Designing a nanobody against a Pseudomonas toxin

The target is the toxin component of a Pseudomonas toxin-antitoxin system, or possibly one domain of it.

Target sequence: MVNTTSKPRYDLRSMQRAAKEARGLTITPRARQDAENLGYDLPGIRSLVARLEPSDFDHVWILKDDRGRVKLDIEGKEIAMDVYSPWIEAPNGDRCRIYLKMKLTHNTFAITSIQSFHQKRK

Starting nanobody (VHH): QVQLVESGGGLVQPGGSLRLSCVDSRSLFSTFKTNWYRQAPGKERELVAALTPEGSTYYADSVKGRFTISRDNAKNTVYLQMRDLKPEDTAVYYCNLKILSPGGSDPWGQGTQVTVSS

Folding the sequences together gives this model.
Amino acid sequence: MVNTTSKPRYDLRSMQRAAKEARGLTITPRARQDAENLGYDLPGIRSLVARLEPSDFDHVWILKDDRGRVKLDIEGKEIAMDVYSPWIEAPNGDRCRIYLKMKLTHNTFAITSIQSFHQKRK
Amino acid sequence: QVQLVESGGGLVQPGGSLRLSCVDSRSLFSTFKTNWYRQAPGKERELVAALTPEGSTYYADSVKGRFTISRDNAKNTVYLQMRDLKPEDTAVYYCNLKILSPGGSDPWGQGTQVTVSS
Repeated sequence: MVNTTSKPRYDLRSMQRAAKEARGLTITPRARQDAENLGYDLPGIRSLVARLEPSDFDHVWILKDDRGRVKLDIEGKEIAMDVYSPWIEAPNGDRCRIYLKMKLTHNTFAITSIQSFHQKRK
Repeated sequence: QVQLVESGGGLVQPGGSLRLSCVDSRSLFSTFKTNWYRQAPGKERELVAALTPEGSTYYADSVKGRFTISRDNAKNTVYLQMRDLKPEDTAVYYCNLKILSPGGSDPWGQGTQVTVSS
């Protein structure tokens, strides 16, 4: 396991700005279900992202194969995501720390992609 | 609605020390991250220190090595120990719990004034 106390790979304000736009946020089906189990709807997820602070950053997650080797995209670059782990009071009343894994992509416009949104294990 | 109450501010000479206190009657410091912010006249409020329930800390670069955040759960109190104070540390200091909920965060309190001058 690589030590991930390095700085985030993506600018937080840019991710927050993208996530405010209707087409600027995508969420995987599993992340969406996990958020709904905590009682979040889409506006709630957008509000949570908008209120993140740099001190909520936990580590950079890097995609690896089943042998632990770093997987590269077609340009030879690591596939990296930023994990934020804020302490929250969820809409369902749970008070917990979450694992919020996100990346920022740029095609025609900026998109914040939420890949994980679940309760963090102790 | 339970509020955080800040105290311990005052007038101090450059190089001096102060310890700020933040009291929460709800006993939530062991559950949520506690942030210390400051706001100088004409400037935006800035995060200066944070303490997680697990004990991890964050400090703004401008205060690293001079400020220490700590918690006493028995007293429902979080402290900000400030050493080697400088005129640019002059501000109103606020504590707040970082509660990310649909209803928003706790309201801001009145804070405690720290003035560093000769």

The site on the target combines helical residues (L48, R51, S55, D56), strand residues (W87, I88, E89, A90, R95, R97) and loop residues (L52, E53, P86, P91). Numbering runs sequentially along each chain and follows no antibody scheme. All structures and outcomes here are computed rather than measured, so every verdict on binding is a prediction. Each variant is made from, and compared with, the best nanobody so far, called the baseline.

1. The first variant is K33E/L100Q. In CDR1, K33 hydrogen-bonds to target S55 and forms a salt bridge with target D56, while L100 in CDR3 rests against target L48, R51, P86 and I88. The pair is predicted to be very harmful, and no reliable bound structure emerges. A carboxylate facing an aspartate and an amide in a largely hydrophobic patch could each be responsible.

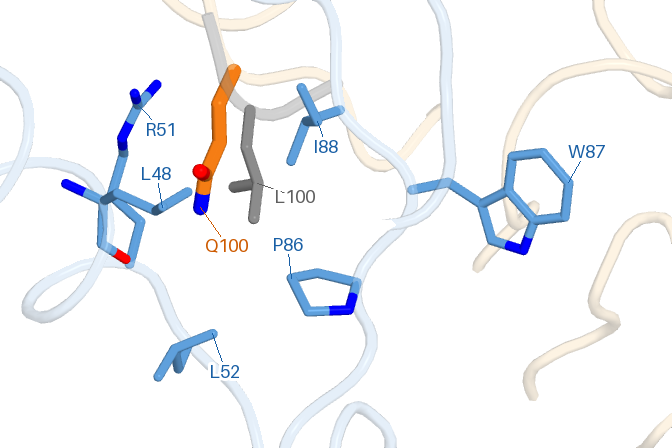
L100Q is laid onto the earlier design's pose near target L48, R51, P86 and I88, with the old side chain gray, the new one orange and target residues blue. The close-ups each come from a single predicted structure, whose polar contacts are dashed; the text goes by what most predictions agree on, which may be fewer bonds.

2. L100R changes only the leucine that meets target L48, R51, P86 and I88. It is predicted to be damaging, and the nanobody's placement becomes uncertain. Arginine probably suits the nonpolar surface poorly and may be repelled by target R51.

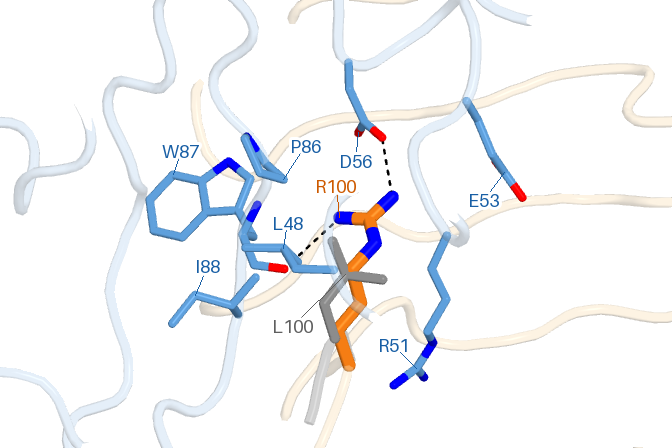
L100R is shown with target L48, R51, P86 and I88.

3. N35D/G104D alters a CDR1 asparagine that hydrogen-bonds to target E53 and a CDR3 glycine that grazes target R51. Together the edits are predicted to be harmful, leaving no dependable contacts to inspect. One possible cause is that D35 replaces a hydrogen-bond donor with a negative charge beside a target glutamate, although neither edit is tested alone.

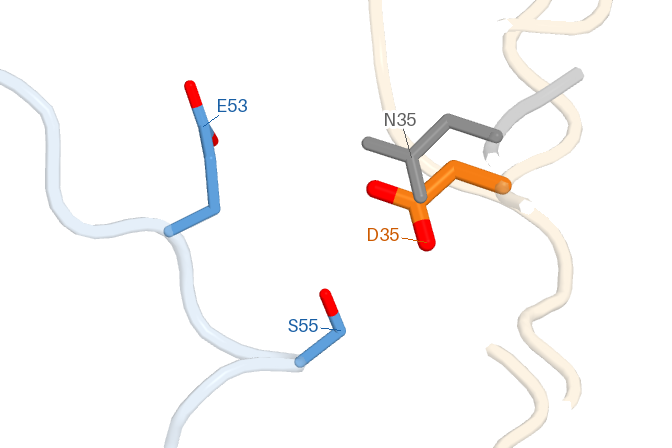
N35D is shown with target E53 and S55.

4. F32M replaces the CDR1 ring that lies against target W87, I88, E89 and R95. The edit is predicted to be damaging, and the complex is poorly defined. Methionine is also hydrophobic, which suggests that the breadth and rigidity of the ring matter on these strands.

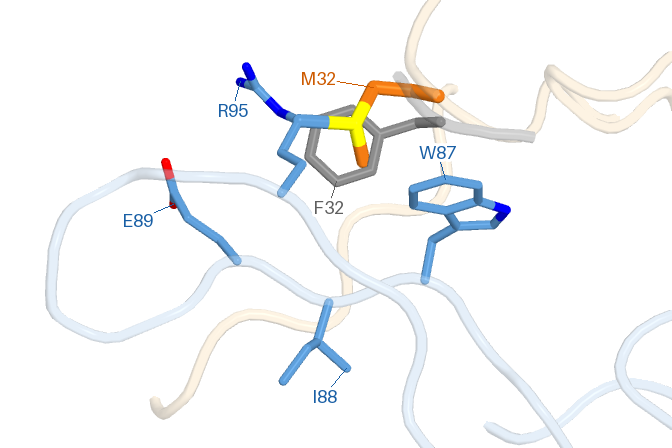
F32M appears beside target W87, I88, E89 and R95.

5. K33E/P53N changes the lysine that contacts target S55 and D56, along with a CDR2 proline resting on target W87. This combination is predicted to be harmful and gives no trustworthy pose. Charge reversal is again a suspect, but so is the loss of proline's nonpolar ring against the tryptophan.

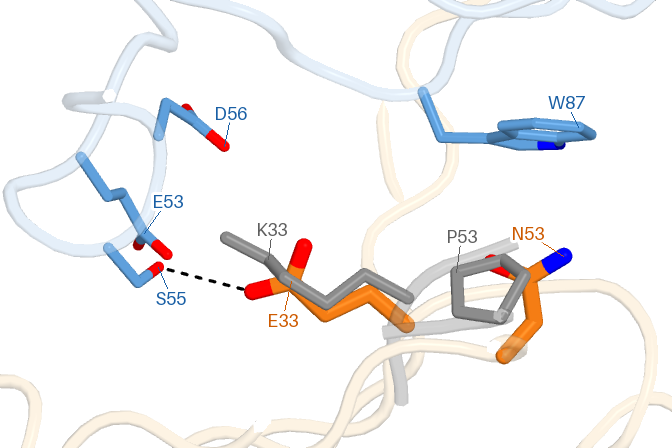
K33E/P53N is shown with target E53, S55, D56 and W87.

6. G104E puts a side chain on the CDR3 glycine that only brushes target R51. It is predicted to be helpful and becomes the baseline. E104 makes a hydrogen bond to target R51 that involves backbone. Elsewhere on the nanobody, T52 now meets target W87, S101 trades packing for a hydrogen bond with target E89, and the backbone pairing with that glutamate passes from L100 to I99. The gain may reflect a resettled loop, perhaps aided by negative charge near the arginine.

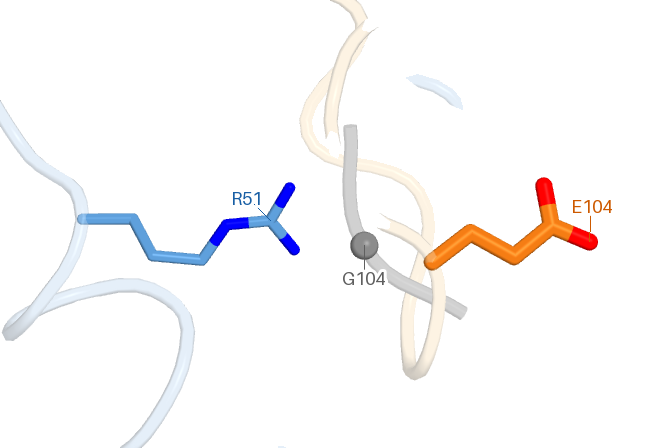
G104E is shown with target R51.

7. K33R exchanges one basic residue for another at the CDR1 contact with target S55 and D56. The swap is predicted to be harmless, with no clear gain, so the baseline keeps lysine. R33 preserves both interactions, adds a hydrogen bond to the backbone of target S55 and touches target M1. Either positive hydrogen-bond donor seems to serve.

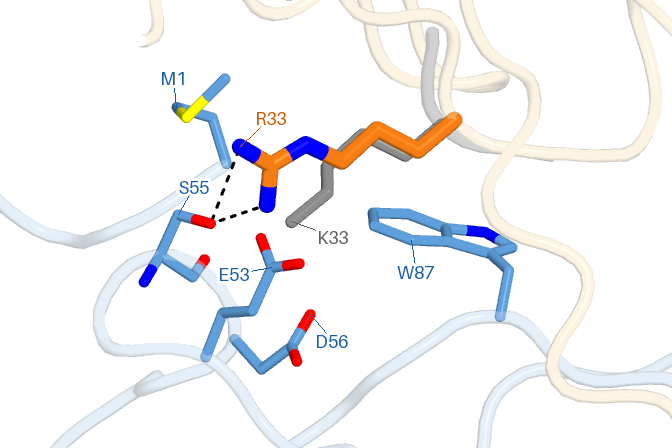
K33R appears with target M1, S55 and D56.

8. L100V shortens the CDR3 side chain nestled among target L48, R51, P86 and I88. It is predicted to be severely damaging, with no well-defined complex. Hydrophobicity alone appears insufficient: valine branches next to the backbone and probably cannot reach the surface that leucine covers.

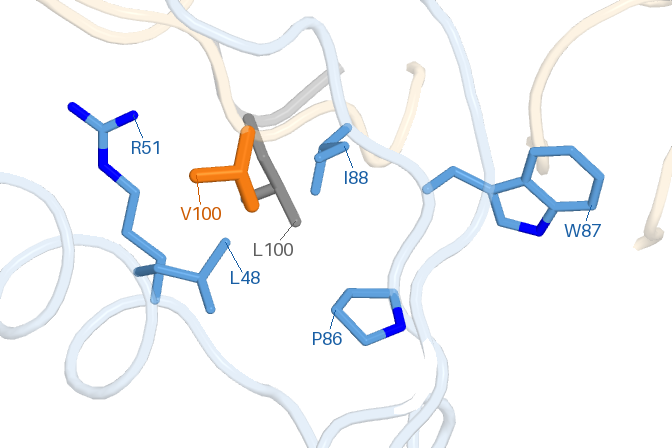
L100V is shown with target L48, R51, P86 and I88.

9. In L28N/S101T, the original CDR1 leucine skims target R95, and the CDR3 serine hydrogen-bonds to target E89 and, through backbone, to target R51. The variant is predicted to be very harmful and cannot be placed reliably. Threonine's extra methyl may crowd the interface, or losing leucine may unsettle CDR1.

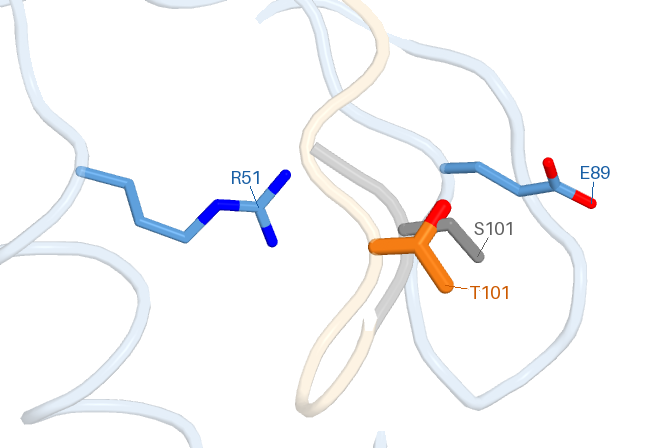
S101T is shown with target R51 and E89.

10. Y58L/S101A changes a CDR2 tyrosine, which by now has no consistent target contact, and the serine bonded to target R51 and E89. The pair is predicted to be advantageous, and both edits join the baseline. L58 lightly touches target S55, while A101 keeps the backbone hydrogen bond to target R51 and sits against target E89. The serine hydroxyl thus looks dispensable, but the gain cannot be assigned to either edit.

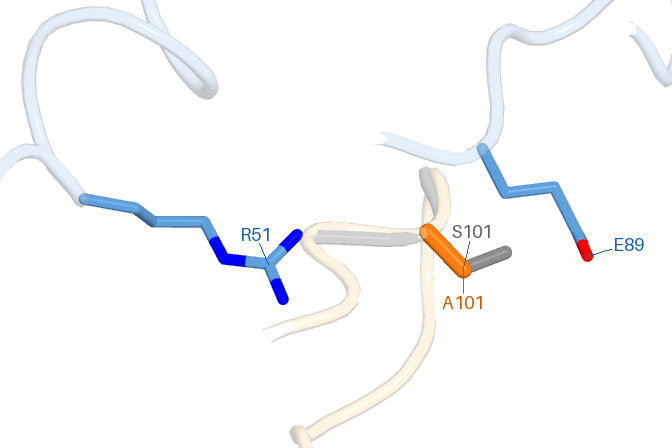
S101A is shown with target R51 and E89.

11. L100F/P102S alters the CDR3 leucine at target L48, R51, P86 and I88, and the nearby proline lying against target A90 and P91. The result is predicted to be highly damaging, and no credible pose remains. Phenylalanine may be too bulky for the leucine's space, and serine may loosen a loop that proline holds in shape.

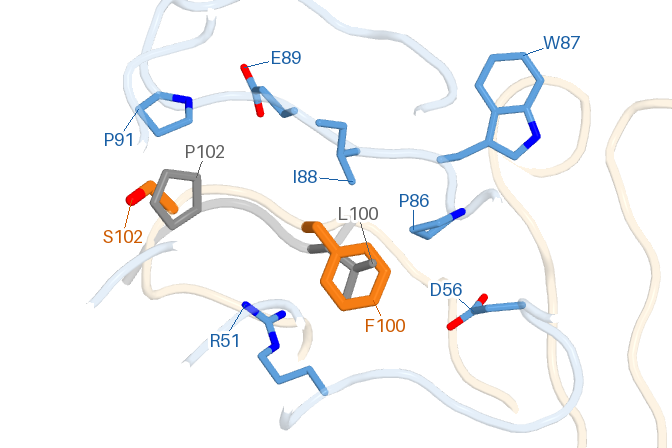
L100F/P102S appears with target R51, P86, I88, E89 and P91.

12. L28R/P53A replaces the CDR1 leucine at the fringe of target R95 and the CDR2 proline on target W87. These edits are predicted to be very harmful, leaving the contacts unresolved. Alanine may cover too little of the tryptophan, or arginine may disturb CDR1 near a positive target residue.

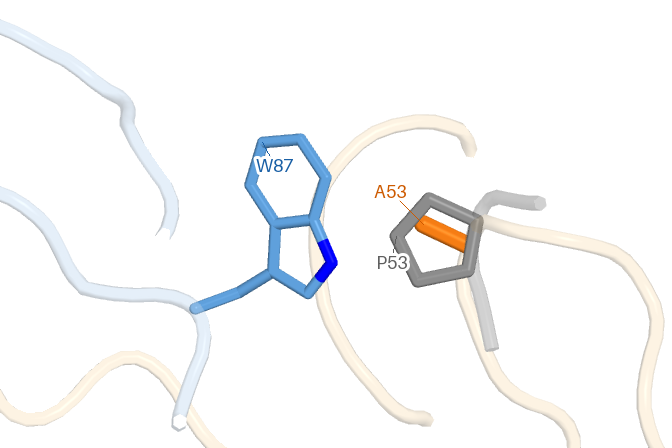
P53A is shown with target W87.

13. S56N/I99L changes a CDR2 serine with no lasting target contact and the CDR3 isoleucine whose backbone pairs with that of target E89. The variant is predicted to be severely damaging and has no reliable pose. Leucine has the same backbone groups, so the contacts alone do not explain this. Isoleucine's preference for an extended backbone may matter, though S56N could also contribute.

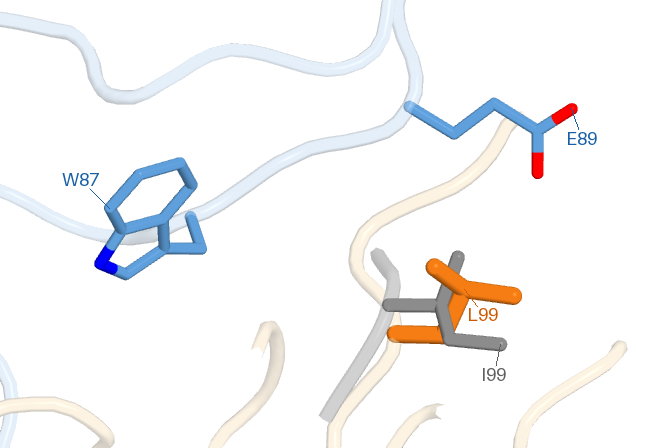
I99L is shown with target W87 and E89.

14. P102N edits only the CDR3 proline that meets target A90 and P91. It is predicted to be very harmful, and the bound arrangement is uncertain. Asparagine is polar and more flexible, so it probably sacrifices both nonpolar contact and restraint of the loop.

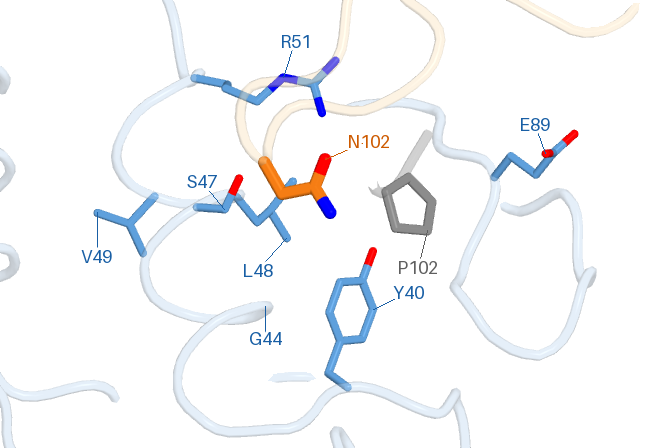
P102N is laid onto the earlier design's pose near target Y40, L48, R51 and E89.

15. I99K places a charge at the CDR3 position that shares a backbone hydrogen bond with target E89. This edit is predicted to be highly damaging, with no dependable model of the complex. Lysine, like leucine, lacks isoleucine's beta branch, consistent with the idea that this side chain shapes the loop for backbone pairing.

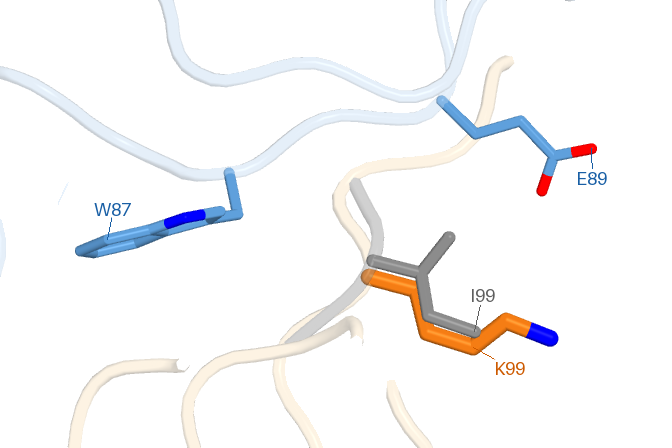
I99K is shown with target W87 and E89.

16. S56D puts an acid in place of the CDR2 serine that has no regular target partner. It is predicted to be tolerated, and the baseline stays as it is. The new aspartate just reaches target M1, and nanobody K98 gains contact with target D56. The edited position probably lies too far toward the rim to matter much.

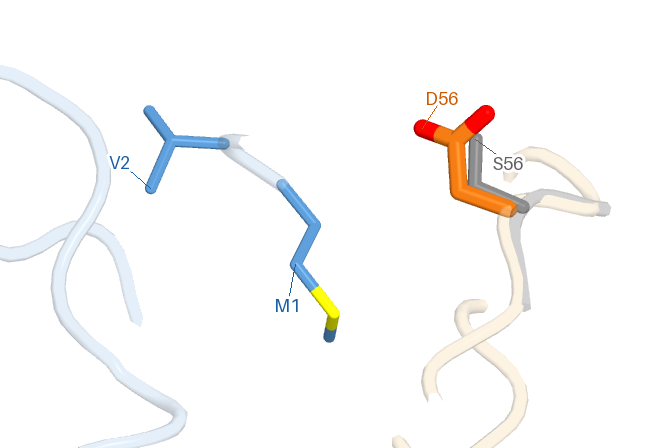
Nanobody S56D is shown with target M1 and V2.

17. P102V substitutes another small nonpolar residue for the proline on target A90 and P91. It is predicted to be harmful. V102 keeps contact with target P91 and meets target Y40 instead of A90, while nanobody L58 settles against target S55. The penalty is smaller than with asparagine, suggesting that valine supplies some of the packing but not proline's backbone geometry.

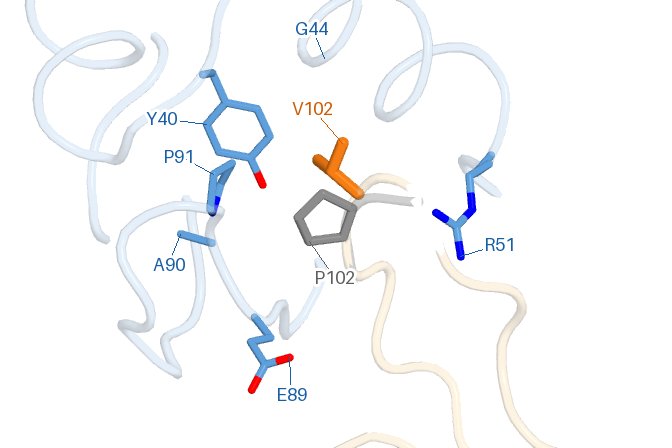
P102V appears with target Y40, A90 and P91.

18. K98R changes a CDR3 lysine that hydrogen-bonds to the backbone of target R51 and lies against target E53, forming a salt bridge with it. The edit is predicted to be helpful and enters the baseline. R98 loses the backbone bond but keeps the packing and forms salt bridges with both target E53 and D56. Its broad guanidinium group probably spans the two acids better than lysine's single amine.

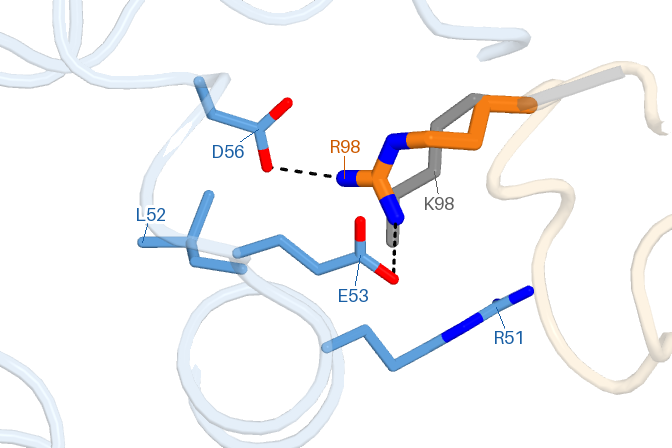
K98R is shown with target R51, E53 and D56.

19. S56D is now made on the baseline carrying R98, where the CDR2 serine still lacks a stable target contact. It is predicted to be harmless but brings no clear benefit and is not kept. The aspartate finds no steady partner either, and nanobody A101 loses its packing against target E89. This again fits a peripheral position.

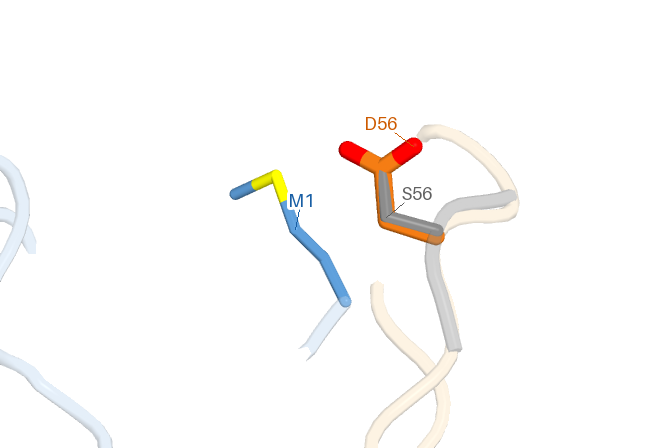
Nanobody S56D is shown with target M1.

The best design is variant 18, which carries Y58L/K98R/S101A/G104E. It is predicted to bind far better than the starting nanobody, and its interface is modelled with confidence.

Final sequence: QVQLVESGGGLVQPGGSLRLSCVDSRSLFSTFKTNWYRQAPGKERELVAALTPEGSTLYADSVKGRFTISRDNAKNTVYLQMRDLKPEDTAVYYCNLRILAPGESDPWGQGTQVTVSS

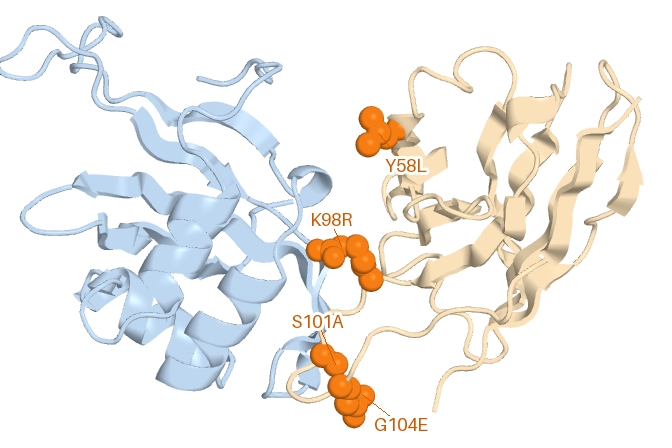
The whole final complex is shown with the target pale blue, the nanobody pale orange and the side chains that differ from the start as orange spheres.

Against this target, the predictions favor a closely fitted CDR3. L100 covers target L48, R51, P86 and I88, I99 pairs its backbone with target E89, and P102 rests on target A90 and P91. Position 101 accommodates a small residue, alanine or serine. Glutamate is favored over glycine at 104, next to target R51, which also forms a salt bridge with nanobody D106 in the final model.

The predictions also favor positive hydrogen-bond donors facing target E53, S55 and D56: arginine at 98, and lysine or arginine at 33. On the strands they favor aromatic F32, accompanied in the final model by T52, P53 and E54 around target W87, with E54 pairing with target R97.

They argue against shortening or charging L100, putting lysine at 99, and replacing the rings of F32 or P102. Acids at 33 or 35, glutamine or phenylalanine at 100, leucine at 99, threonine at 101 and changes at 28 or 53 also look risky, although that evidence comes only from paired edits.